Study Questions: A Nanobody Against a LexA Family Protein

The surface covered here belongs to a LexA family protein from Streptomyces, possibly one domain of it. It combines greasy patches, proline-rich loop and exposed backbone with a pair of positively charged arginines. LexA proteins are best known as repressors of bacterial DNA-damage genes. All structures and binding outcomes below are computed predictions; none has been measured.

Target sequence: MRMGHPPLPTPRQAAILRCIRETVAQHGQPPTVSEIGAAVGLSSTASVAYHLRKLEDQGILIRTNGQSRAYRIC
Starting nanobody, the first parent: QVQLQESGGGLVQPGGSLRLSCAASGSLASSIINGWYRQVPGKERELVATIYRTGRTKFADSARGRFTISRGNAKNTVYLQMNNLKPEDTAVYYCWSLDLEGDFTPTWGQGTQVTVSS

The predicted pose of the binder on its target:
């Protein structure tokens, strides 16, 4: 397997992480998938979910209970 | 911004071992990812090993089973234990850190040379 750069968030994924961090800081809870989409300009919840899964697989996000507000930065 | 300094590189025979250290100038408590890259001159950097704040680790195929990565938060240091070294492991090894409280861009170290030669 060849990897030219660190497994770092893409610009889109960094925007998602900023949204999560800011929402937790301001409201004490993570955002919903829909709220993330609105914040980062992704209209498809499937697209947001894909990125969230990638970030979880990388270990940057952890999945908690709560269907609509499931992801926190580790 | 935390500064990172690698150490522990050197010349080693095939089959030998080295432990690389990555000392941070400050706390790694908010670091969410740490890792090691290596670079052979004239080639792109290759990811070698990654450790997440959760304790999860990942390795390049060429390193799996031979290298381990760990993080000593009390010492603000990340370690790469390299066993059964091969000539193809010869490279400059760089550590890096991704911080939760930053803008999710990495901090890089200066690099340490590892040479595996008989």
């Amino acid at each position: 397997m060849r990897m030219g750069h660190p497994p770092l968030p893409t610009p889109r994924q960094a925007a998602i992480l900023r949204c999560i961090r800011e929402t937790v800081a301001q409201h004490g809870q993570p955002p919903t998938v829909s709220e993330i989409g609105a914040a980062v300009g992704l209209s498809s919840t499937a697209s947001v979910a894909y990125h969230l899964r990638k970030l979880e697989d990388q270990g940057i996000l952890i999945r908690t209970n709560g269907q609509s507000r499931a992801y926190r930065i580790c | 911004q935390v500064q990172l300094q690698e150490s522990g590189g050197g010349l080693v025979q095939p089959g030998g071992s080295l432990r690389l250290s990555c000392a941070a100038s400050g706390s790694l408590a908010s670091s969410i990812i740490n890792g090691w890259y290596r670079q052979v001159p004239g080639k792109e950097r290759e990811l070698v090993a990654t450790i997440y704040r959760t304790g999860r680790t990942k390795f390049a195929d060429s390193a799996r089973g031979r290298f381990t990565i760990s993080r000593g938060n009390a010492k603000n240091t990340v370690y790469l234990q390299m066993n059964n070294l091969k000539p193809e492991d010869t490279a400059v090894y760089y550590c890096w850190s991704l911080d939760l409280e930053g803008d999710f861009t990495p901090t890089w170290g200066q690099g340490t040379q590892v040479t595996v030669s008989s």

Residues are numbered sequentially along each chain as shown. On the target, the loop from His5 to Pro9 leads to a helical patch of Ala14, Leu17, Arg18 and Arg21. Beside these lie the stretch from Glu56 to Ile60 and the end of the chain, Ile73 and Cys74. In the starting model, the binder's CDR3 covers the helical patch through Phe104 and reaches Pro9 through Leu98. Its CDR2 meets the backbone of Gln58, Asp57 and Cys74 through Tyr52, Lys58 and Arg53. In each question below, a variant is compared with the parent, the best design so far.

1. Q: Would the Tyr52Trp, Arg53Tyr, Gly102Met, Phe104Val variant bind the target less well than the parent?
A: Yes, much less well, by prediction, so the parent stays. In CDR2, the parent's Tyr52 and Arg53 side chains hydrogen-bond to the backbone of target Gln58 and Cys74. In CDR3, Gly102 offers a backbone hydrogen bond to Arg21, and Phe104 lies against Leu17, Arg18, Arg21 and Ile73. The model finds no reliable placement for the variant, so its new contacts are unknown. One plausible factor is that valine is smaller than phenylalanine and lacks its ring, but the four changes cannot be separated.

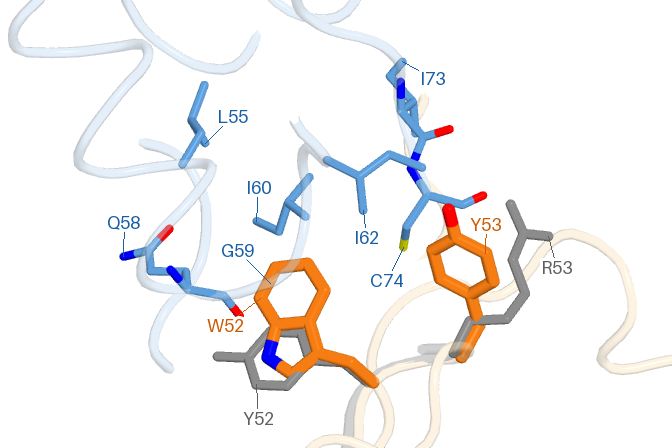
Close-up of Tyr52Trp and Arg53Tyr laid onto the parent's pose, with the old side chains gray, the new ones orange and target residues including Gln58, Gly59 and Cys74 blue. These views use one predicted model apiece and draw its polar contacts as dashes; the description keeps to bonds found in a majority of the models.

2. Q: After Lys58Arg, Glu101Ile and Asp103Ser, how well does this binder bind?
A: Probably about as well as before, and the parent is kept. Lys58, in CDR2, hydrogen-bonds through its side chain to the backbone of target Asp57, and Arg58 does the same. In CDR3, residue 101 makes only marginal contact with Arg21 before and after, while residue 103 trades a slight touch on Arg18 for one on Ala14. The level prediction may reflect how little changes: arginine, like lysine, is long and positively charged.

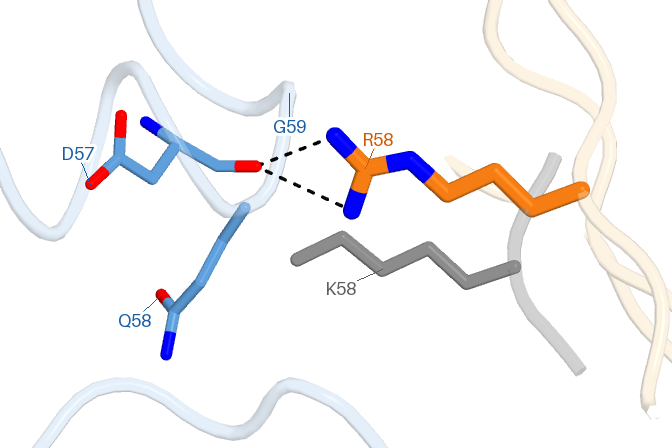
Close-up of Lys58Arg with target residues Asp57, Gln58 and Gly59.

3. Q: Summarise the binding consequence of the Thr50Arg, Leu98Ile, Asp103Asn, Phe104Leu variant for the target.
A: Reduced binding is predicted, and the parent is unchanged. Its CDR3 places Leu98 against target Pro9 and Phe104 against Leu17, Arg18, Arg21 and Ile73. Thr50 in CDR2 and Asp103 in CDR3 contribute only light contacts, with Pro7 and Arg18. The variant's pose is too uncertain to show what replaces these. Leucine at 104 is still greasy but has no aromatic ring, which may matter; the grouped changes leave that unproven.

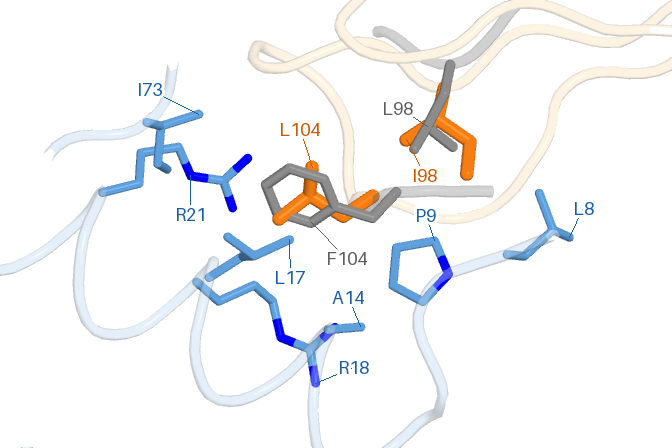
Close-up of Phe104Leu and Leu98Ile with target residues including Pro9, Leu17, Arg18 and Ile73.

4. Q: How should the Arg53His, Lys58Phe, Phe59Tyr, Asp103Arg variant be ranked against the parent in binding the target?
A: Below it, according to the prediction; the parent remains. The CDR2 side chains of Arg53 and Lys58 hydrogen-bond to the backbone of Cys74 and Asp57, while neighbouring Phe59 has no lasting contact with the target. Asp103, in CDR3, lightly touches target Arg18. No trustworthy pose emerges for the variant. Arg103 would bring a positive charge near the positive Arg18, a likely source of repulsion, though any of its companions could also contribute.

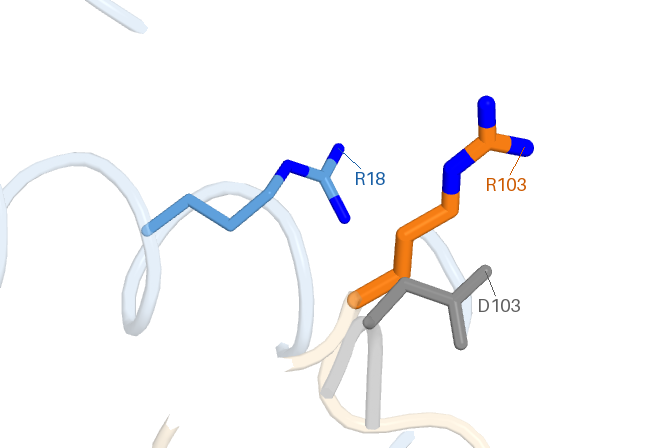
Close-up of Asp103Arg with target residue Arg18.

5. Q: How would you describe the impact of Ile32Leu, Tyr52Ser, Arg53Lys and Lys58Asn on binding?
A: Positive, most likely: binding is predicted to improve, and this variant becomes the new parent. Leu32, in CDR1, gives up Ile32's packing on Ile73 and Cys74. In CDR2, Ser52 only grazes Cys74, and Lys53 loses Arg53's hydrogen bond to that residue's backbone. Asn58 still hydrogen-bonds through its side chain to the backbone of Asp57. The binder also shifts: Tyr37 gains a hydrogen bond to Gln58, Leu47 packs on Gln58, and Trp96 hydrogen-bonds to the backbone of Leu8. Packing of Ile33 on Ile60, Tyr37 on Pro6 and Trp96 on Pro7 is lost. With gains and losses this mixed, the contacts do not fully explain the improvement.

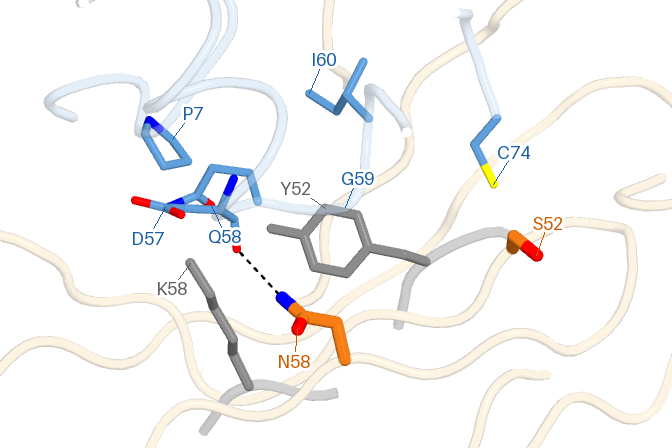
Close-up of Tyr52Ser and Lys58Asn with target residues including Asp57, Gln58, Gly59 and Cys74.

6. Q: Thinking about Ser52Gln, Glu101Tyr and Asp103Gly for the binder. Worth it?
A: Probably not; binding is predicted to fall, and the parent holds its place. In CDR2, Ser52's slight touch on Cys74 becomes an equally light one on Gln58 and Gly59. In CDR3, residue 101 loses its backbone hydrogen bond to Arg21, while residue 103 still brushes Ala14 and Arg18. The pose moves, adding packing by Leu32 on Ile73 and by Trp96 and Pro106 on Leu8. It costs Tyr37 its packing on Pro7 and its hydrogen bond to Gln58, and Leu47 its packing on Gln58. The lost polar contacts may outweigh the added greasy ones.

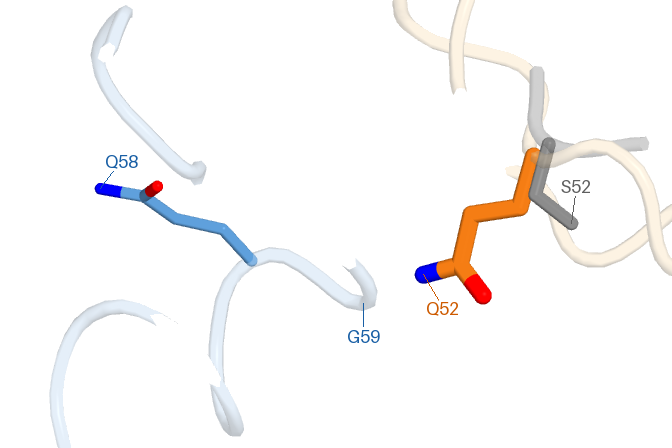
Close-up of Ser52Gln, with the old binder laid onto the new pose, and target residues Gln58 and Gly59.

7. Q: Would the Ile33Leu, Trp96Gly, Phe104Glu variant bind the target less well than the parent?
A: Yes, far less well, the prediction says, and the parent carries on. Ile33, in CDR1, only skims Gly59, but the CDR3 residues do more: Trp96 hydrogen-bonds to the backbone of Leu8, and Phe104 packs across Ala14, Leu17, Arg18, Arg21 and Ile73. The variant has no dependable pose. Glutamate could attract the arginines, but its charge probably suits the neighbouring greasy residues poorly. The other two changes may also play a part.

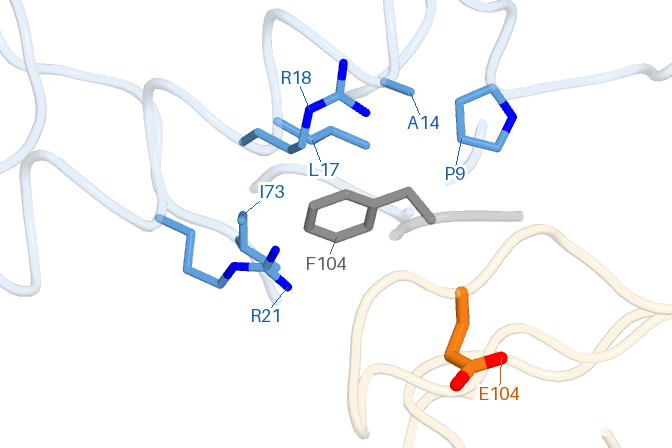
Close-up of Phe104Glu laid onto the parent's pose, with target residues including Ala14, Leu17, Arg18, Arg21 and Ile73.

8. Q: After Ser52Asp, Leu98Val, Glu101Asp and Phe104Tyr, how well does this binder bind?
A: Probably much less well than before, so the parent stands. CDR2 residue Ser52 contributes little, merely touching Cys74. In CDR3, Leu98 packs on Pro9 and Ile60, Glu101 makes a backbone hydrogen bond to Arg21, and Phe104 covers the helical patch and Ile73. The model cannot place the variant with confidence. Tyr104 keeps an aromatic ring but adds a polar hydroxyl, perhaps unwelcome beside greasy residues; its share of the loss is unknown.

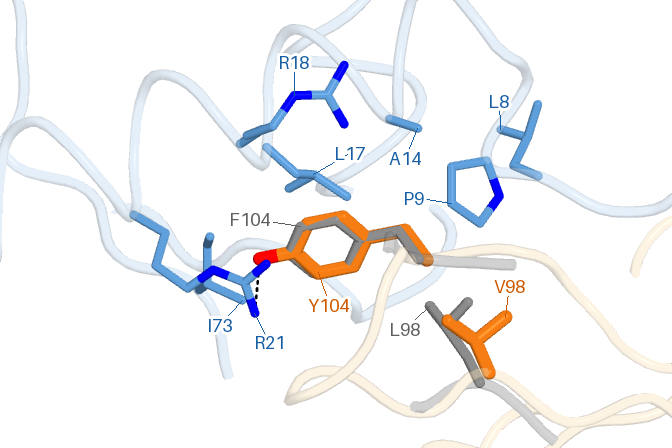
Close-up of Phe104Tyr and Leu98Val with target residues including Pro9, Leu17, Arg21 and Ile73.

9. Q: Summarise the binding consequence of the Ser52Met, Leu98Tyr, Glu101Tyr, Asp103Leu variant for the target.
A: Strongly reduced binding is expected, and the parent is retained. Ser52, in CDR2, has only its light touch on Cys74 to lose. The CDR3 positions hold Leu98's packing on Pro9 and Ile60, the backbone hydrogen bond from 101 to Arg21, and Asp103's slight contact with Ala14 and Arg18. What becomes of them is unclear, as the predicted pose is unreliable. Leu103 removes a negative charge close to a positive arginine, a possible but unisolated cause.

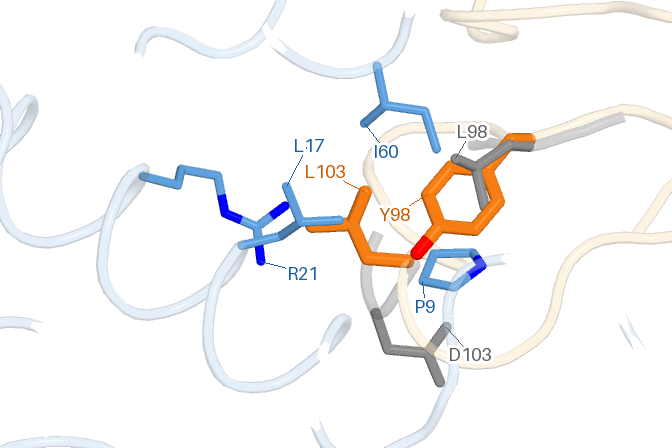
Close-up of Leu98Tyr and Asp103Leu laid onto the parent's pose, with target residues Pro9, Leu17, Arg21 and Ile60.

10. Q: How should the Leu100Glu, Thr105Glu variant be ranked against the parent in binding the target?
A: Above it, by prediction, and it takes over as the parent. Both positions are in CDR3. Glu100 keeps the backbone hydrogen bond to Arg21 and the packing on Ile73 that Leu100 had. Thr105 had no steady contact, whereas Glu105 forms a salt bridge with target Arg18. A shift in pose also brings Leu32 onto Ile73, Ile33 onto Ile60 and Ser52 onto Gly59. It gives up the contacts of Tyr37 and Leu47 with Gln58 and Trp96's hydrogen bond to Leu8. The new pairing of opposite charges is a likely contributor, though the two changes were made together.

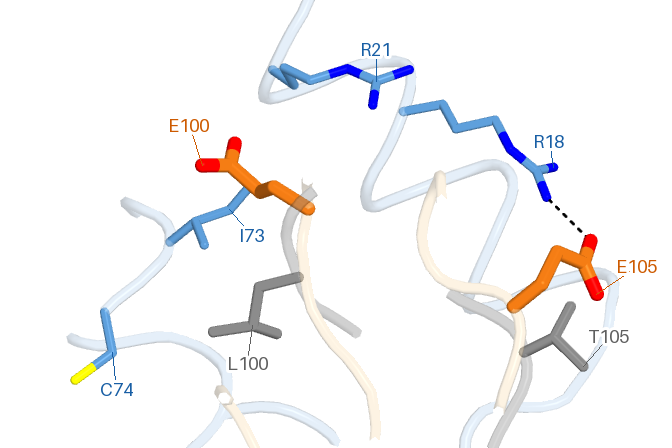
Close-up of Leu100Glu and Thr105Glu with target residues Arg18, Arg21, Ile73 and Cys74.

11. Q: How would you describe the impact of Lys53Met, Thr54Val, Leu98Lys and Phe104Ile on binding?
A: Negative, most likely, and large; the parent does not change. The CDR2 residues Lys53 and Thr54 just reach Cys74. The CDR3 residues matter more in the parent's model, with Leu98 on Pro9 and Phe104 on Leu17, Arg18, Arg21 and Ile73. No firm pose is available for the variant. Lys98 would put a charge where a greasy side chain meets proline, which may be part of the problem.

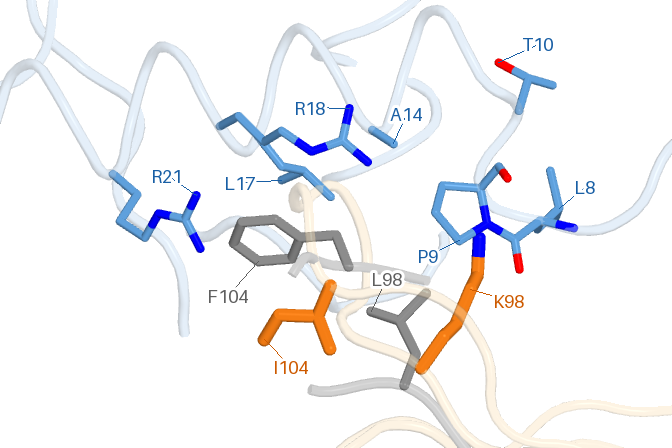
Close-up of Phe104Ile and Leu98Lys laid onto the parent's pose, with target residues including Pro9, Leu17, Arg18 and Arg21.

12. Q: Thinking about Leu98Ile and Asp103Thr for the binder. Worth it?
A: Probably not; a large fall in binding is predicted, and the parent is kept. Both changes are in CDR3. Ile98 still packs on Pro9. Asp103, now more engaged than in the first parent, forms salt bridges with Arg18 and Arg21; Thr103 loses these and keeps only the backbone hydrogen bond to Arg18. In the shifted pose, Arg56 packs on Ile62 and Gly102 gains a backbone hydrogen bond to Arg21, but Ser52 leaves Gly59 and Arg56 loses its hydrogen bond to the backbone of Glu56. Threonine's lack of charge is a likely reason, with some doubt because residue 98 changed too.

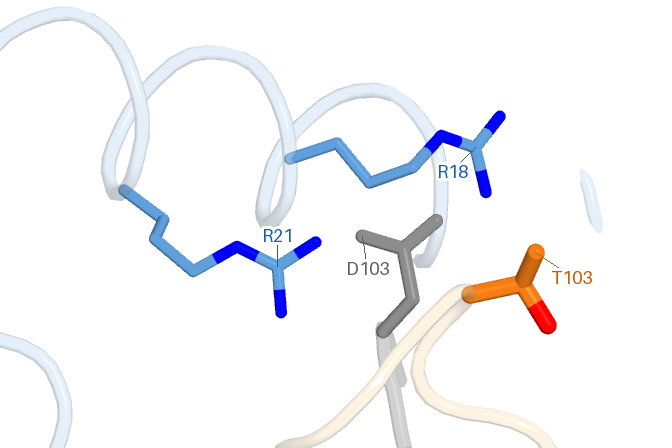
Close-up of Asp103Thr with target residues Arg18 and Arg21.

13. Q: Would the Leu32Ile, Asp99Ser variant bind the target less well than the parent?
A: No, about as well, as far as the prediction can tell, and the parent stays in place. In CDR1, Leu32 packs on Ile73, and Ile32 packs on both Ile60 and Ile73. In CDR3, residue 99 has no steady contact either way. Elsewhere, Lys53 packs on Cys74, Trp108 on Pro7, and Glu100 moves its packing from Ile73 to Arg21. Leucine and isoleucine are similar in size and equally nonpolar, which fits the level result.

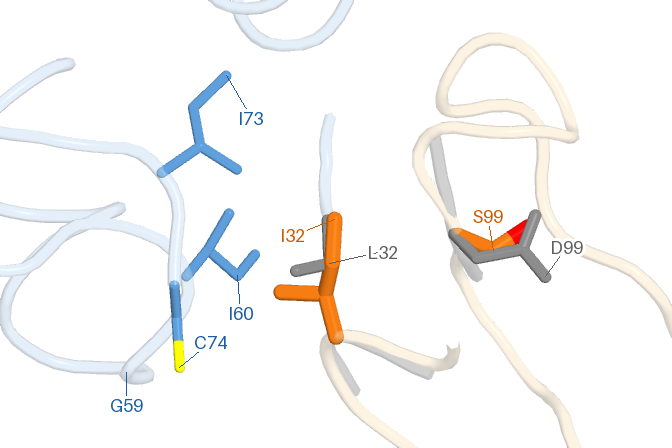
Close-up of Leu32Ile and Asp99Ser with target residues Gly59, Ile60, Ile73 and Cys74.

14. Q: After Ser52Lys, Arg56Val, Asn58Gly and Leu98Trp, how well does this binder bind?
A: Probably far less well than before, leaving the parent as it was. In its CDR2, Ser52 packs on Gly59, Arg56 hydrogen-bonds through its side chain to the backbone of Glu56 and Asp57, and Asn58 lightly touches Asp57 and Gln58. In CDR3, Leu98 packs on Pro9. The variant's own contacts cannot be read from its uncertain pose. Tryptophan is much bulkier than leucine and may not fit at 98, but three other changes accompany it.

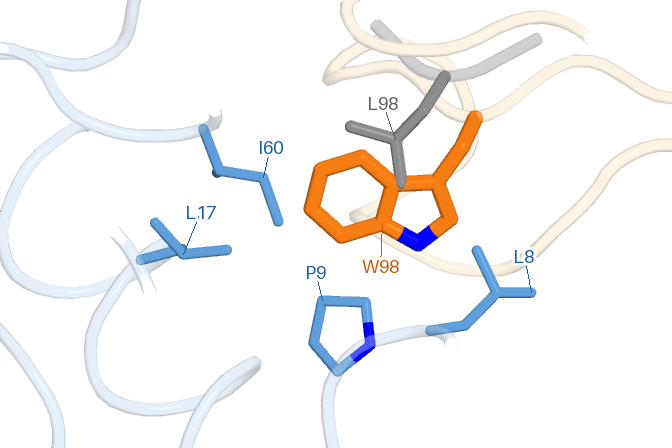
Close-up of Leu98Trp with target residues Leu8, Pro9, Leu17 and Ile60.

15. Q: Summarise the binding consequence of the Ser52Tyr, Arg56Asn, Asn58Ser, Phe104Gln variant for the target.
A: Greatly reduced binding is predicted, and the parent survives. Three changes fall in CDR2, where Ser52 packs on Gly59, Arg56 hydrogen-bonds to the backbone of Glu56 and Asp57, and Asn58 makes light contact. The fourth replaces CDR3's Phe104, which packs on Leu17, Arg18, Arg21 and Ile73. The model offers no convincing pose for the result. Glutamine is polar and has no ring, so it probably replaces phenylalanine poorly, though the drop cannot be pinned on it alone.

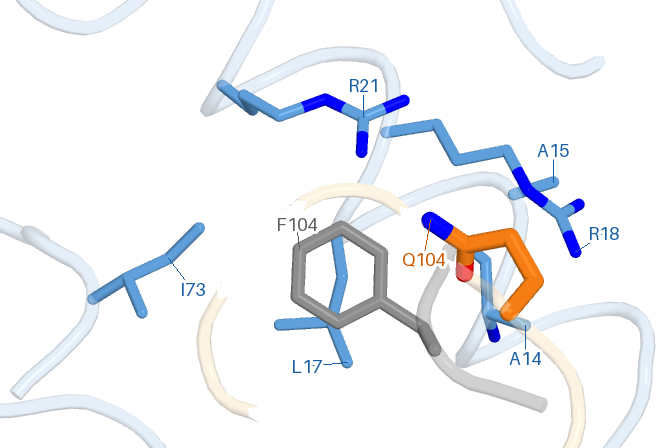
Close-up of Phe104Gln laid onto the parent's pose, with target residues including Ala14, Leu17, Arg18, Arg21 and Ile73.

16. Q: How should the Ile33Leu, Arg56Leu, Trp96Asn variant be ranked against the parent in binding the target?
A: Well above it, by prediction, and it becomes the parent. In CDR1, Ile33 packs on Gln58 and Ile60, while Leu33 packs on Leu8 and Ile60. In CDR2, Leu56 loses Arg56's hydrogen bonds to the backbone of Glu56 and Asp57, keeping only light contacts from Glu56 to Gly59. In CDR3, Asn96 barely meets Leu8, where Trp96 packed. Leu98 now also packs on Ile60 and Trp108 on Pro7, while Glu100 loses its backbone hydrogen bond to Arg21. Leu33's greasy contacts may help, but the listed contacts do not account for so large a gain.

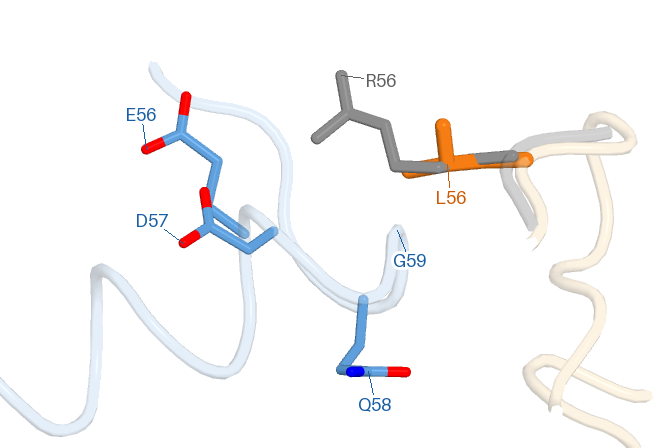
Close-up of Arg56Leu with target residues Glu56, Asp57, Gln58 and Gly59.

The overall best is this Ile33Leu, Arg56Leu, Trp96Asn variant, which also carries the changes from the two earlier improvements. It is predicted to bind far better than the starting nanobody, through a confidently modelled interface.

Final sequence: QVQLQESGGGLVQPGGSLRLSCAASGSLASSLLNGWYRQVPGKERELVATISKTGLTNFADSARGRFTISRGNAKNTVYLQMNNLKPEDTAVYYCNSLDEEGDFEPTWGQGTQVTVSS

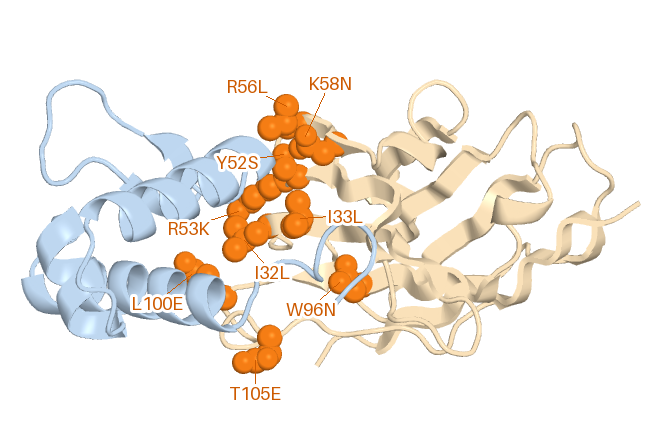
The whole final complex, target pale blue and binder pale orange, with the side chains that differ from the start as orange spheres.

What does this target want from a binder? The predictions favor a greasy, aromatic anchor at 104: Phe104 covers Ala14, Leu17, Arg18, Arg21 and Ile73, and every variant replacing it falls, whether with smaller, polar or charged residues or with tyrosine. Leucine at 98, against Pro9 and Ile60, looks similarly favored, since variants with isoleucine, valine, tyrosine, lysine or tryptophan there all fall. Yet these replacements always came with other changes, so neither position is proven alone.

Near Arg18 and Arg21, the predictions favor negative charge. Asp103 and Glu105 form salt bridges in the final model, and a positive residue at 103 is best avoided. Serine at 103 was tolerated in the first parent, where Asp103 made little contact, so its value seems to depend on the pose.

At 58, a side chain that can hydrogen-bond to the backbone of Asp57 is a sensible choice: lysine, arginine and asparagine all do so in the models. At 52, small serine belongs to the improved designs, and every larger replacement tried there came in a variant that fell. At 32, leucine and isoleucine look interchangeable. Leucine at 33 appears in both a losing and a winning set, so its merit depends on its company or remains unresolved, as do the separate effects of Leu56 and Asn96.